The target is Cytochrome c class I, from the Bacteroidota/Chlorobiota group.

Target sequence: MKNTVLIITSGLILSLTLGVSQQNGEWKAPASADKITNPFIGNTTATVEGKKLYKQMCTVCHGNTGKGDGMGGMSLNPRPSNFTTEKFQSQTDGAIYWKLTEGRAPMASYRNILEEEQRWQLVNYMRTLKK

Starting binder sequence: MTKRERYERRVRRHYRDQKAGLMRTIRIMMARLIRNGAPGSAKRRVRRALRREMRKLRKGFLIVLAQ

Here is the predicted structure of the unmutated complex.
Amino acid sequence: MKNTVLIITSGLILSLTLGVSQQNGEWKAPASADKITNPFIGNTTATVEGKKLYKQMCTVCHGNTGKGDGMGGMSLNPRPSNFTTEKFQSQTDGAIYWKLTEGRAPMASYRNILEEEQRWQLVNYMRTLKK
Amino acid sequence: MTKRERYERRVRRHYRDQKAGLMRTIRIMMARLIRNGAPGSAKRRVRRALRREMRKLRKGFLIVLAQ
């Protein structure tokens, strides 16, 4: 009787810890996000507006140059993304847009704070941050 | 609530959350400096950085709130 109860409780604890571990995993957009087309490809005005939005909304966590080294992000888990890396820059524009739209704690969702056009403007500017 | 009121509430909540994150980071950094016996100059640099980052955060918040 005691051994049977222990086995059941151990299974429940293991399931809970596995769920928590998965929350800290790699942030991947769904494959369907790769089909979302950036309507502002090559648009320098969109990039300029994206820079303004980035300075206003993103630098506290992601840093002035996008390295993920902003003071507001140093206590976050996971740490803010480094936009200068090939790992980040290899994502499609649609995947980056999707991530801005949906968020994943501690990264806020911008779906209801920024317009679609503004989220694309950020994508355009973030492309300029590659090394 | 009106559409405008819902928008303003979301923007204020976003600002509050960002501010809380920045304050949490500063508390951790300051606690480490104190534990390690850091000179007053290091603590002053962290406080200046906090004030700068708070001004940037508030400025962006007010711009987004007004749109």

All structures and binding outcomes here are computed predictions, not measurements.

## Mutant 1: H14M and Q67N

In the binder, His14 (helix 1) hydrogen-bonds to target Tyr110 and rests against Tyr110 and Ile113, while the terminal Gln67 hydrogen-bonds to target Gln118. Are H14M and Q67N tolerated without loss of predicted affinity?

Result: Yes, predicted affinity is about unchanged. Both hydrogen bonds go, but Met14 lies against target Met57, Tyr110 and Ile113, and binder Arg24 gains a hydrogen bond to target Ser75, perhaps compensating. The starting sequence remains the working design.

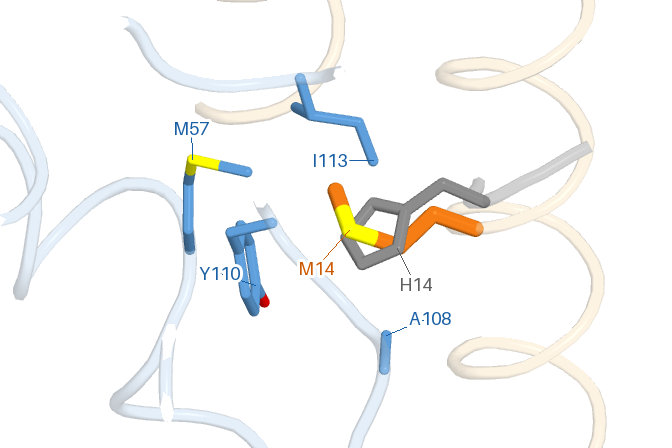
H14M with target Met57, Tyr110 and Ile113; close-ups show old side chains in gray, new ones in orange and target residues in blue. These views use one predicted model apiece and draw its polar contacts as dashes; the text counts only contacts that most of the models share.

## Mutant 2: V11L

Binder Val11, in helix 1, only grazes target Ile113. Which word fits predicted binding with V11L: stronger or weaker?

Result: Neither; about equal. Leu11 merely brushes target Met57 and Ile113, probably burying too little surface to matter here. The edit is not kept.

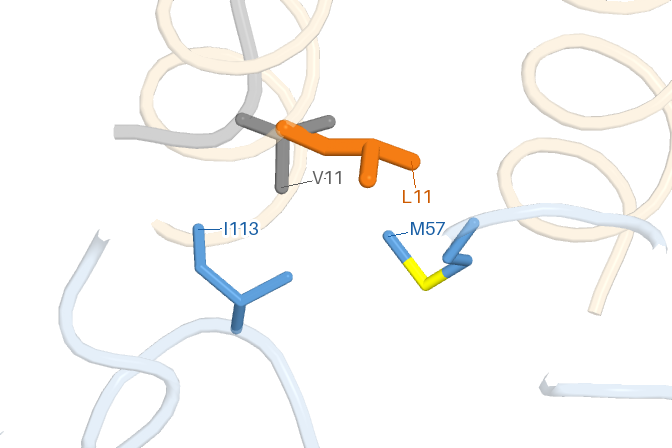
V11L with target Met57 and Ile113.

## Mutant 3: V11I and V64A

Binder Val11 skims target Ile113, and Val64, in binder helix 2, sits against target Met57. True or false: with V11I and V64A, predicted binding falls below that of the working design.

Result: True, it is predicted to bind less well. No reliable bound structure emerges. Alanine may cover target Met57 poorly, but either edit could be responsible, and both are dropped.

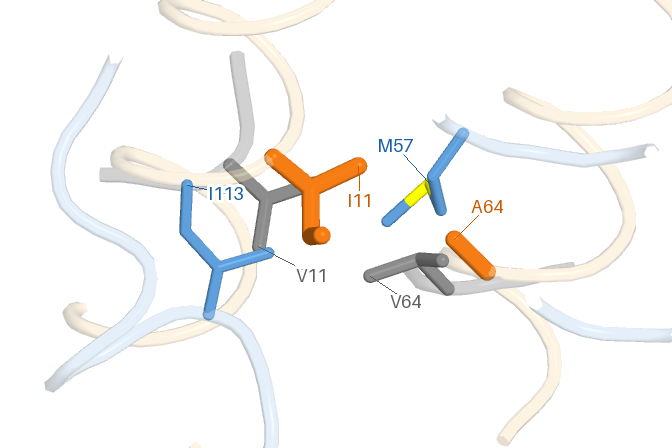
V64A and V11I with target Met57 and Ile113.

## Mutant 4: T25I

Binder Thr25, in helix 1, touches target Met71 and Met74 and hydrogen-bonds to the target's Met71 backbone and Ser75 backbone and side chain. Is T25I tolerated without loss of predicted affinity?

Result: No, predicted affinity falls, and Thr25 stays. The mutant's placement is uncertain, but isoleucine has no hydroxyl, so lost hydrogen bonding is a likely cause.

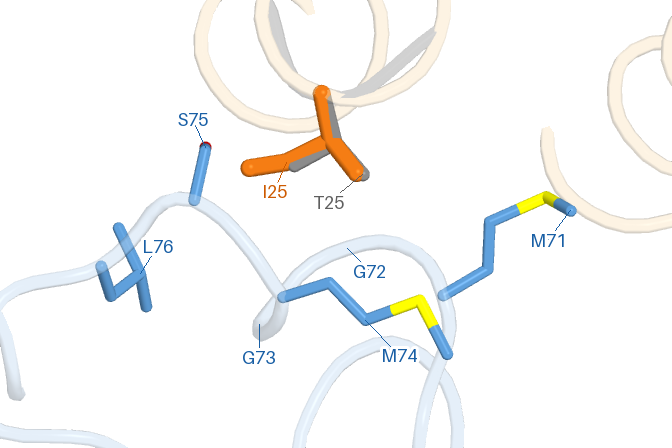
T25I laid onto the working design's pose, with target Met71, Met74 and Ser75.

## Mutant 5: K56M

Binder Lys56, in helix 2, lightly contacts target Gln56, Thr59 and Asn64. Is predicted binding stronger or weaker with K56M?

Result: Weaker, so Lys56 stays. The complex cannot be modelled with confidence. A charged amine may suit these polar neighbours better than methionine does, though such faint contacts explain little.

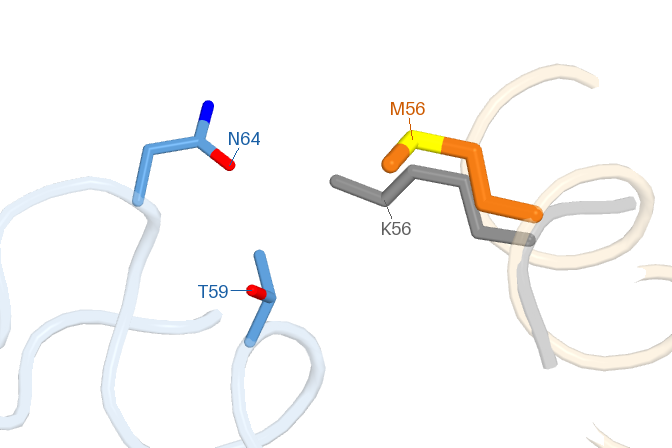
K56M with target Thr59 and Asn64.

## Mutant 6: G21A and L57A

Binder Gly21 (helix 1) scarcely reaches target Gly72 and Ser75, while binder Leu57 (helix 2) leans on target Val60. True or false: with G21A and L57A, the binder is no longer predicted to bind as well as the working design.

Result: False; it is predicted to bind far better, and both edits enter the working design. Ala21 fits against target Gly72, and its backbone hydrogen-bonds to target Ser75. Ala57 largely releases target Val60, which binder Leu22 now contacts. Binder Gln18 gains a hydrogen bond to the target's Met57 backbone, and binder Leu50 replaces Ile26 against target Met71, although Thr25 loses its bonds to target Ser75.

Alanine may steady the helix and fill a small gap at 21, while a smaller residue at 57 may let the helices settle. Neither edit can be credited alone.

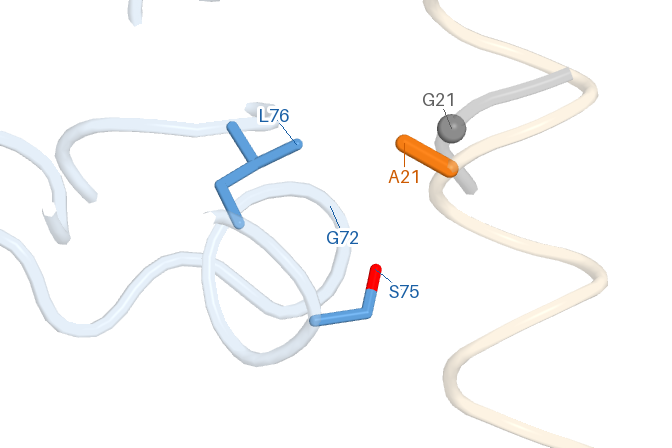
G21A with target Gly72, Ser75 and Leu76.

## Mutant 7: Q18K and I63E

Binder Gln18 (helix 1) hydrogen-bonds to the target's Met57 backbone, and binder Ile63 (helix 2) rests on target Gln56. Are Q18K and I63E tolerated without loss of predicted affinity?

Result: No, predicted affinity drops, and neither is kept. Lys18 preserves the backbone bond and Glu63 adds a hydrogen bond to target Gln56, but binder Leu50 leaves target Met71. Partly burying two new charges may cost more than the extra bond returns.

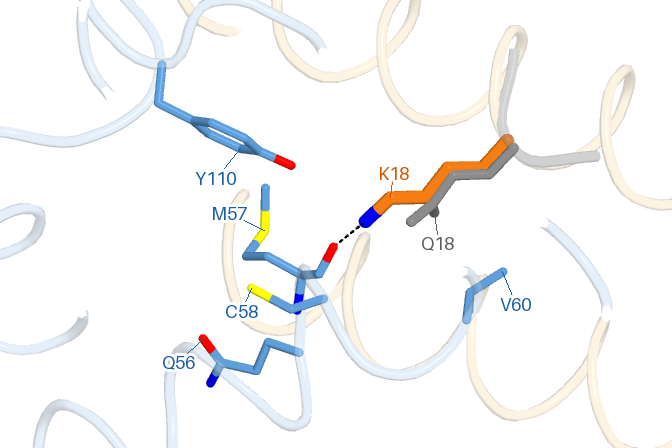
Q18K with target Gln56, Met57 and Val60.

## Mutant 8: A57L and Q67M

Binder Ala57 just reaches target Val60, and binder Gln67 hydrogen-bonds to target Gln118. Pick the word for predicted binding with A57L and Q67M: stronger or weaker?

Result: Weaker, so both are discarded. Leu57 regains target Val60, while binder Leu22 and Leu50 lose target Val60 and Met71, respectively. Met67 forfeits the hydrogen bond. Crowding at 57, the missing bond, or both could account for this.

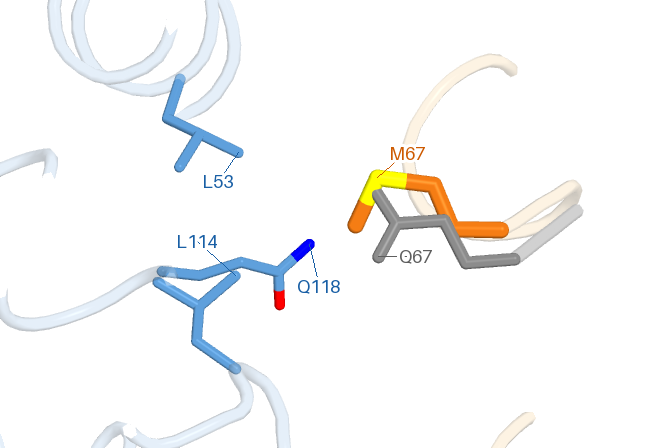
Q67M with target Leu53, Leu114 and Gln118.

## Mutant 9: H14Y and Q18L

Binder His14 nestles among target Met57, Tyr110 and Ile113 and hydrogen-bonds to Tyr110; binder Gln18 bonds to the target's Met57 backbone. True or false: H14Y with Q18L lowers predicted affinity.

Result: True, and the working design stands. Tyr14 hydrogen-bonds to target Tyr110 and the Met57 backbone, and Leu18 trades its bond for contact with target Val60. Binder Ala21 and Lys56 lose their respective links to target Gly72 and Asn64, suggesting that the pair shifts the binder's seating.

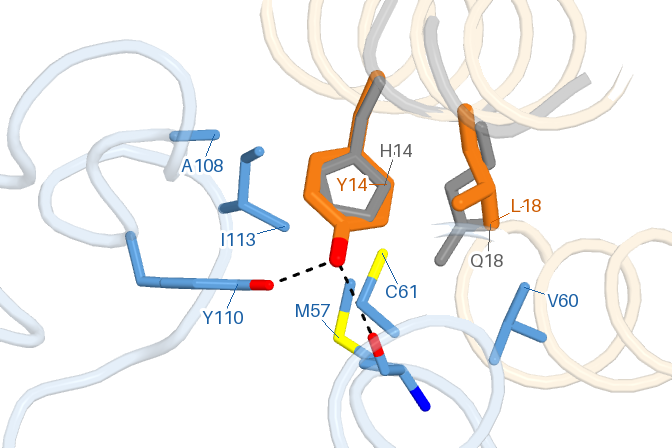
H14Y and Q18L with target Met57, Val60, Ala108 and Tyr110.

## Mutant 10: H14E

The ring of binder His14 lies against target Met57, Tyr110 and Ile113. Is H14E tolerated without loss of predicted affinity?

Result: No, predicted affinity falls sharply, and His14 stays. No dependable binding arrangement is found. A negative charge probably suits this largely nonpolar patch poorly, whereas methionine was tolerated in mutant 1.

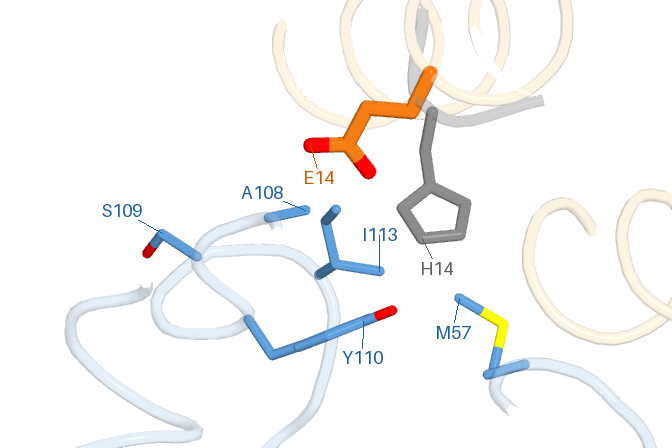
H14E laid onto the working design's pose, with target Met57, Tyr110 and Ile113.

## Mutant 11: R10A

Binder Arg10, in helix 1, lies against target Asn112. Does R10A make predicted binding stronger or weaker?

Result: Stronger, by a wide margin, and R10A joins the working design. Ala10 contacts both target Asn112 and Ile113, binder Arg6 reaches target Asn112, and binder Thr25 regains a hydrogen bond to target Ser75. Removing a long, charged side chain probably lets the helix approach this target loop more closely.

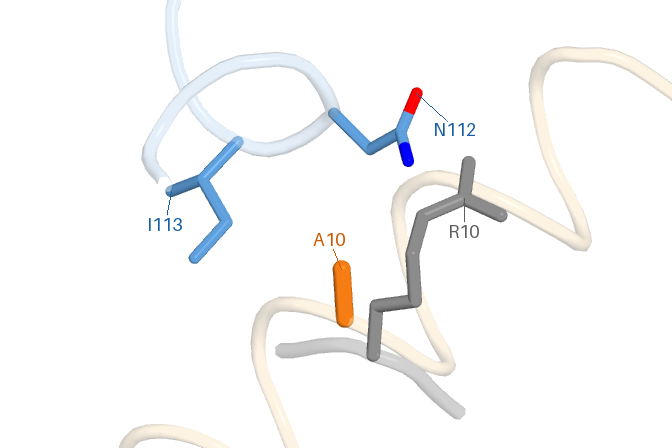
R10A with target Asn112 and Ile113.

## Mutant 12: L22T

Binder Leu22, in helix 1, covers target Val60, Met71 and Gly72. True or false: with L22T, predicted binding falls short of the working design's.

Result: True, it is predicted to bind far less well, and Leu22 stays. The mutant has no trustworthy placement, but threonine is probably too short and polar for this hydrophobic surface.

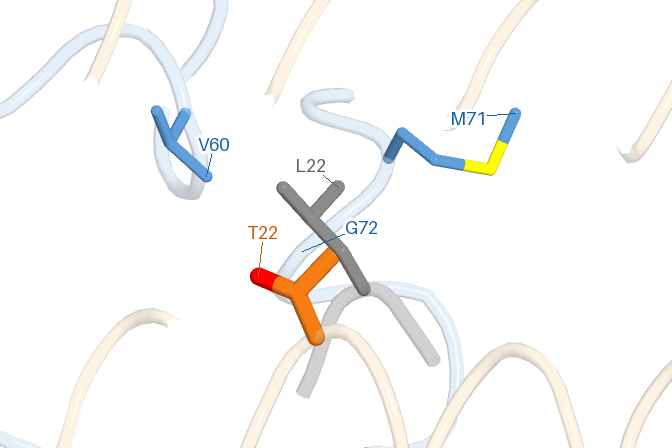
L22T with target Val60, Met71 and Gly72.

## Mutant 13: V11L

In the working design, binder Val11 now rests against target Ile113. Is V11L tolerated here without loss of predicted affinity?

Result: Yes, and predicted affinity even improves, so the edit is kept. Leu11 settles on target Met57, while binder Tyr7 gains a hydrogen bond to the target's Arg111 backbone and contacts target Asn112 and Glu115. The same edit was neutral in mutant 2, so the edits adopted since may have positioned the helix to use leucine's longer reach.

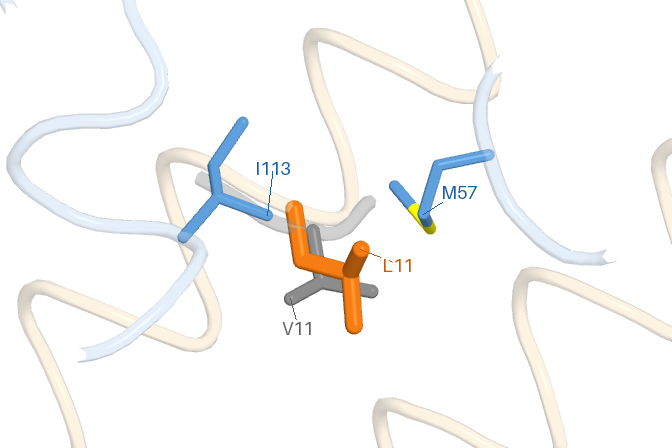
V11L with target Met57 and Ile113.

## Mutant 14: I63Y

Binder Ile63 sits against target Gln56. Which describes predicted binding with I63Y: stronger or weaker?

Result: Neither; about equal, and Ile63 stays. Tyr63 keeps the same partner. Binder Val64 gains contact with target Leu114, while binder His14 and Gln18 lose interactions with target Met57, changes that may cancel out.

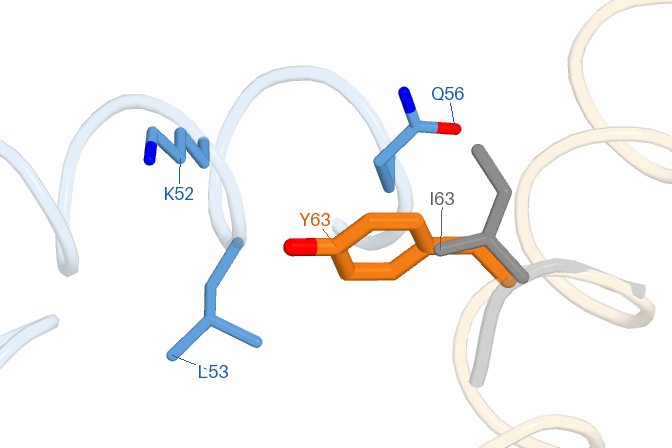
I63Y with target Lys52, Leu53 and Gln56.

## Mutant 15: R6Y

Binder Arg6, in helix 1, touches and hydrogen-bonds to target Asn112. True or false: with R6Y, the binder is expected to bind less well than the working design.

Result: True, so Arg6 stays. Tyr6 finds no consistent partner, binder Lys3 loses its salt bridge to target Glu115, and binder Tyr7 loses its hold on target Arg111 and Glu115. Flexible, polar arginine may help anchor this end of the helix.

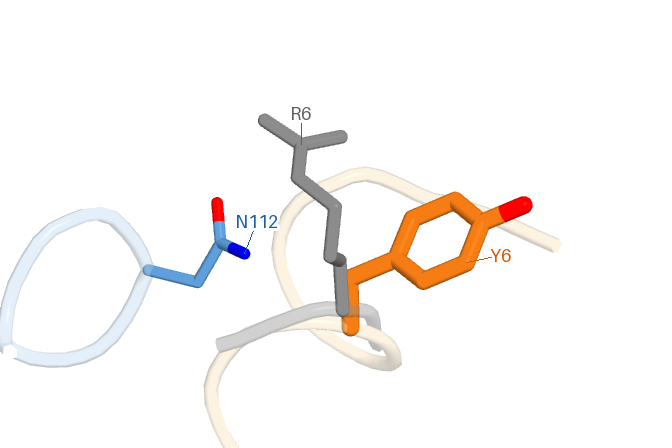
R6Y with target Asn112.

## Mutant 16: Y7F

Binder Tyr7, in helix 1, hydrogen-bonds to the target's Arg111 backbone and contacts target Asn112, Ile113 and Glu115. Is Y7F tolerated without loss of predicted affinity?

Result: Yes, predicted affinity is about unchanged, though the edit is not adopted. Phe7 retains only target Ile113, suggesting that the ring matters more than the hydroxyl.

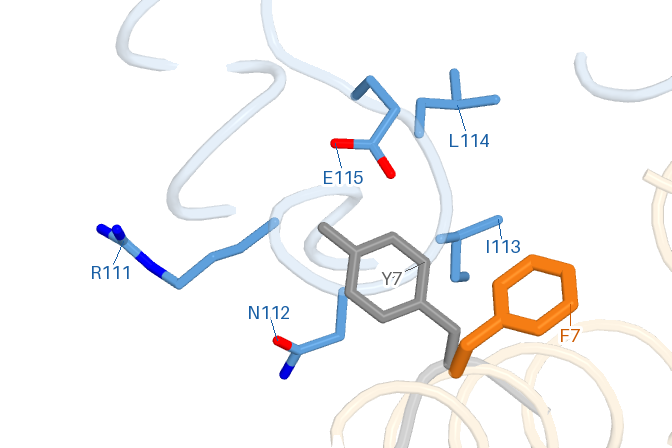
Y7F with target Arg111, Asn112, Ile113 and Glu115.

## What the predictions favor

The best design is mutant 13, which carries R10A, V11L, G21A and L57A and is predicted to bind far better than the start.

Final sequence: MTKRERYERALRRHYRDQKAALMRTIRIMMARLIRNGAPGSAKRRVRRALRREMRKARKGFLIVLAQ

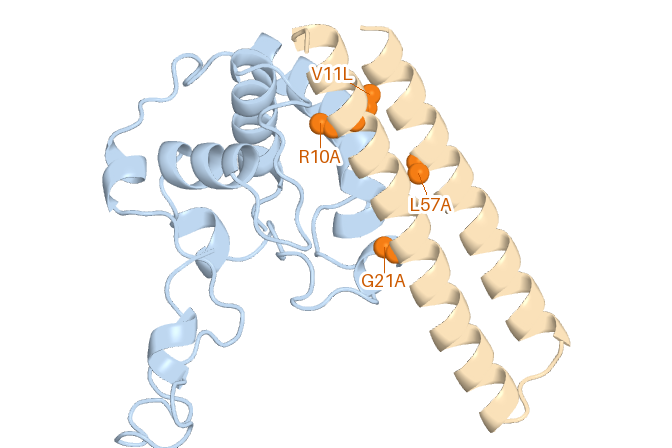
The whole final complex, with the target pale blue, the binder pale orange and side chains that differ from the start as orange spheres.

Binder helix 1 carries most of the modelled interface. The predictions favor hydrophobic Leu22 over target Val60 and Met71, a hydroxyl at Thr25 beside target Met71 and Ser75, His14 against target Tyr110, and, with the other adopted edits present, Leu11 on target Met57. They favor small side chains at binder position 10 and, as a pair, at 21 and 57. Near target Asn112 and Ile113, they favor binder Arg6 and accept either aromatic ring tried at 7. In helix 2, lysine is preferred to methionine at 56, while 63 accepts isoleucine or tyrosine.

The clearest things to avoid in the binder are a negative charge at 14 and a short polar residue at 22, followed by isoleucine at 25 and tyrosine at 6. Keeping binder Gln18 and Val64 also looks prudent, although both were changed only alongside other edits.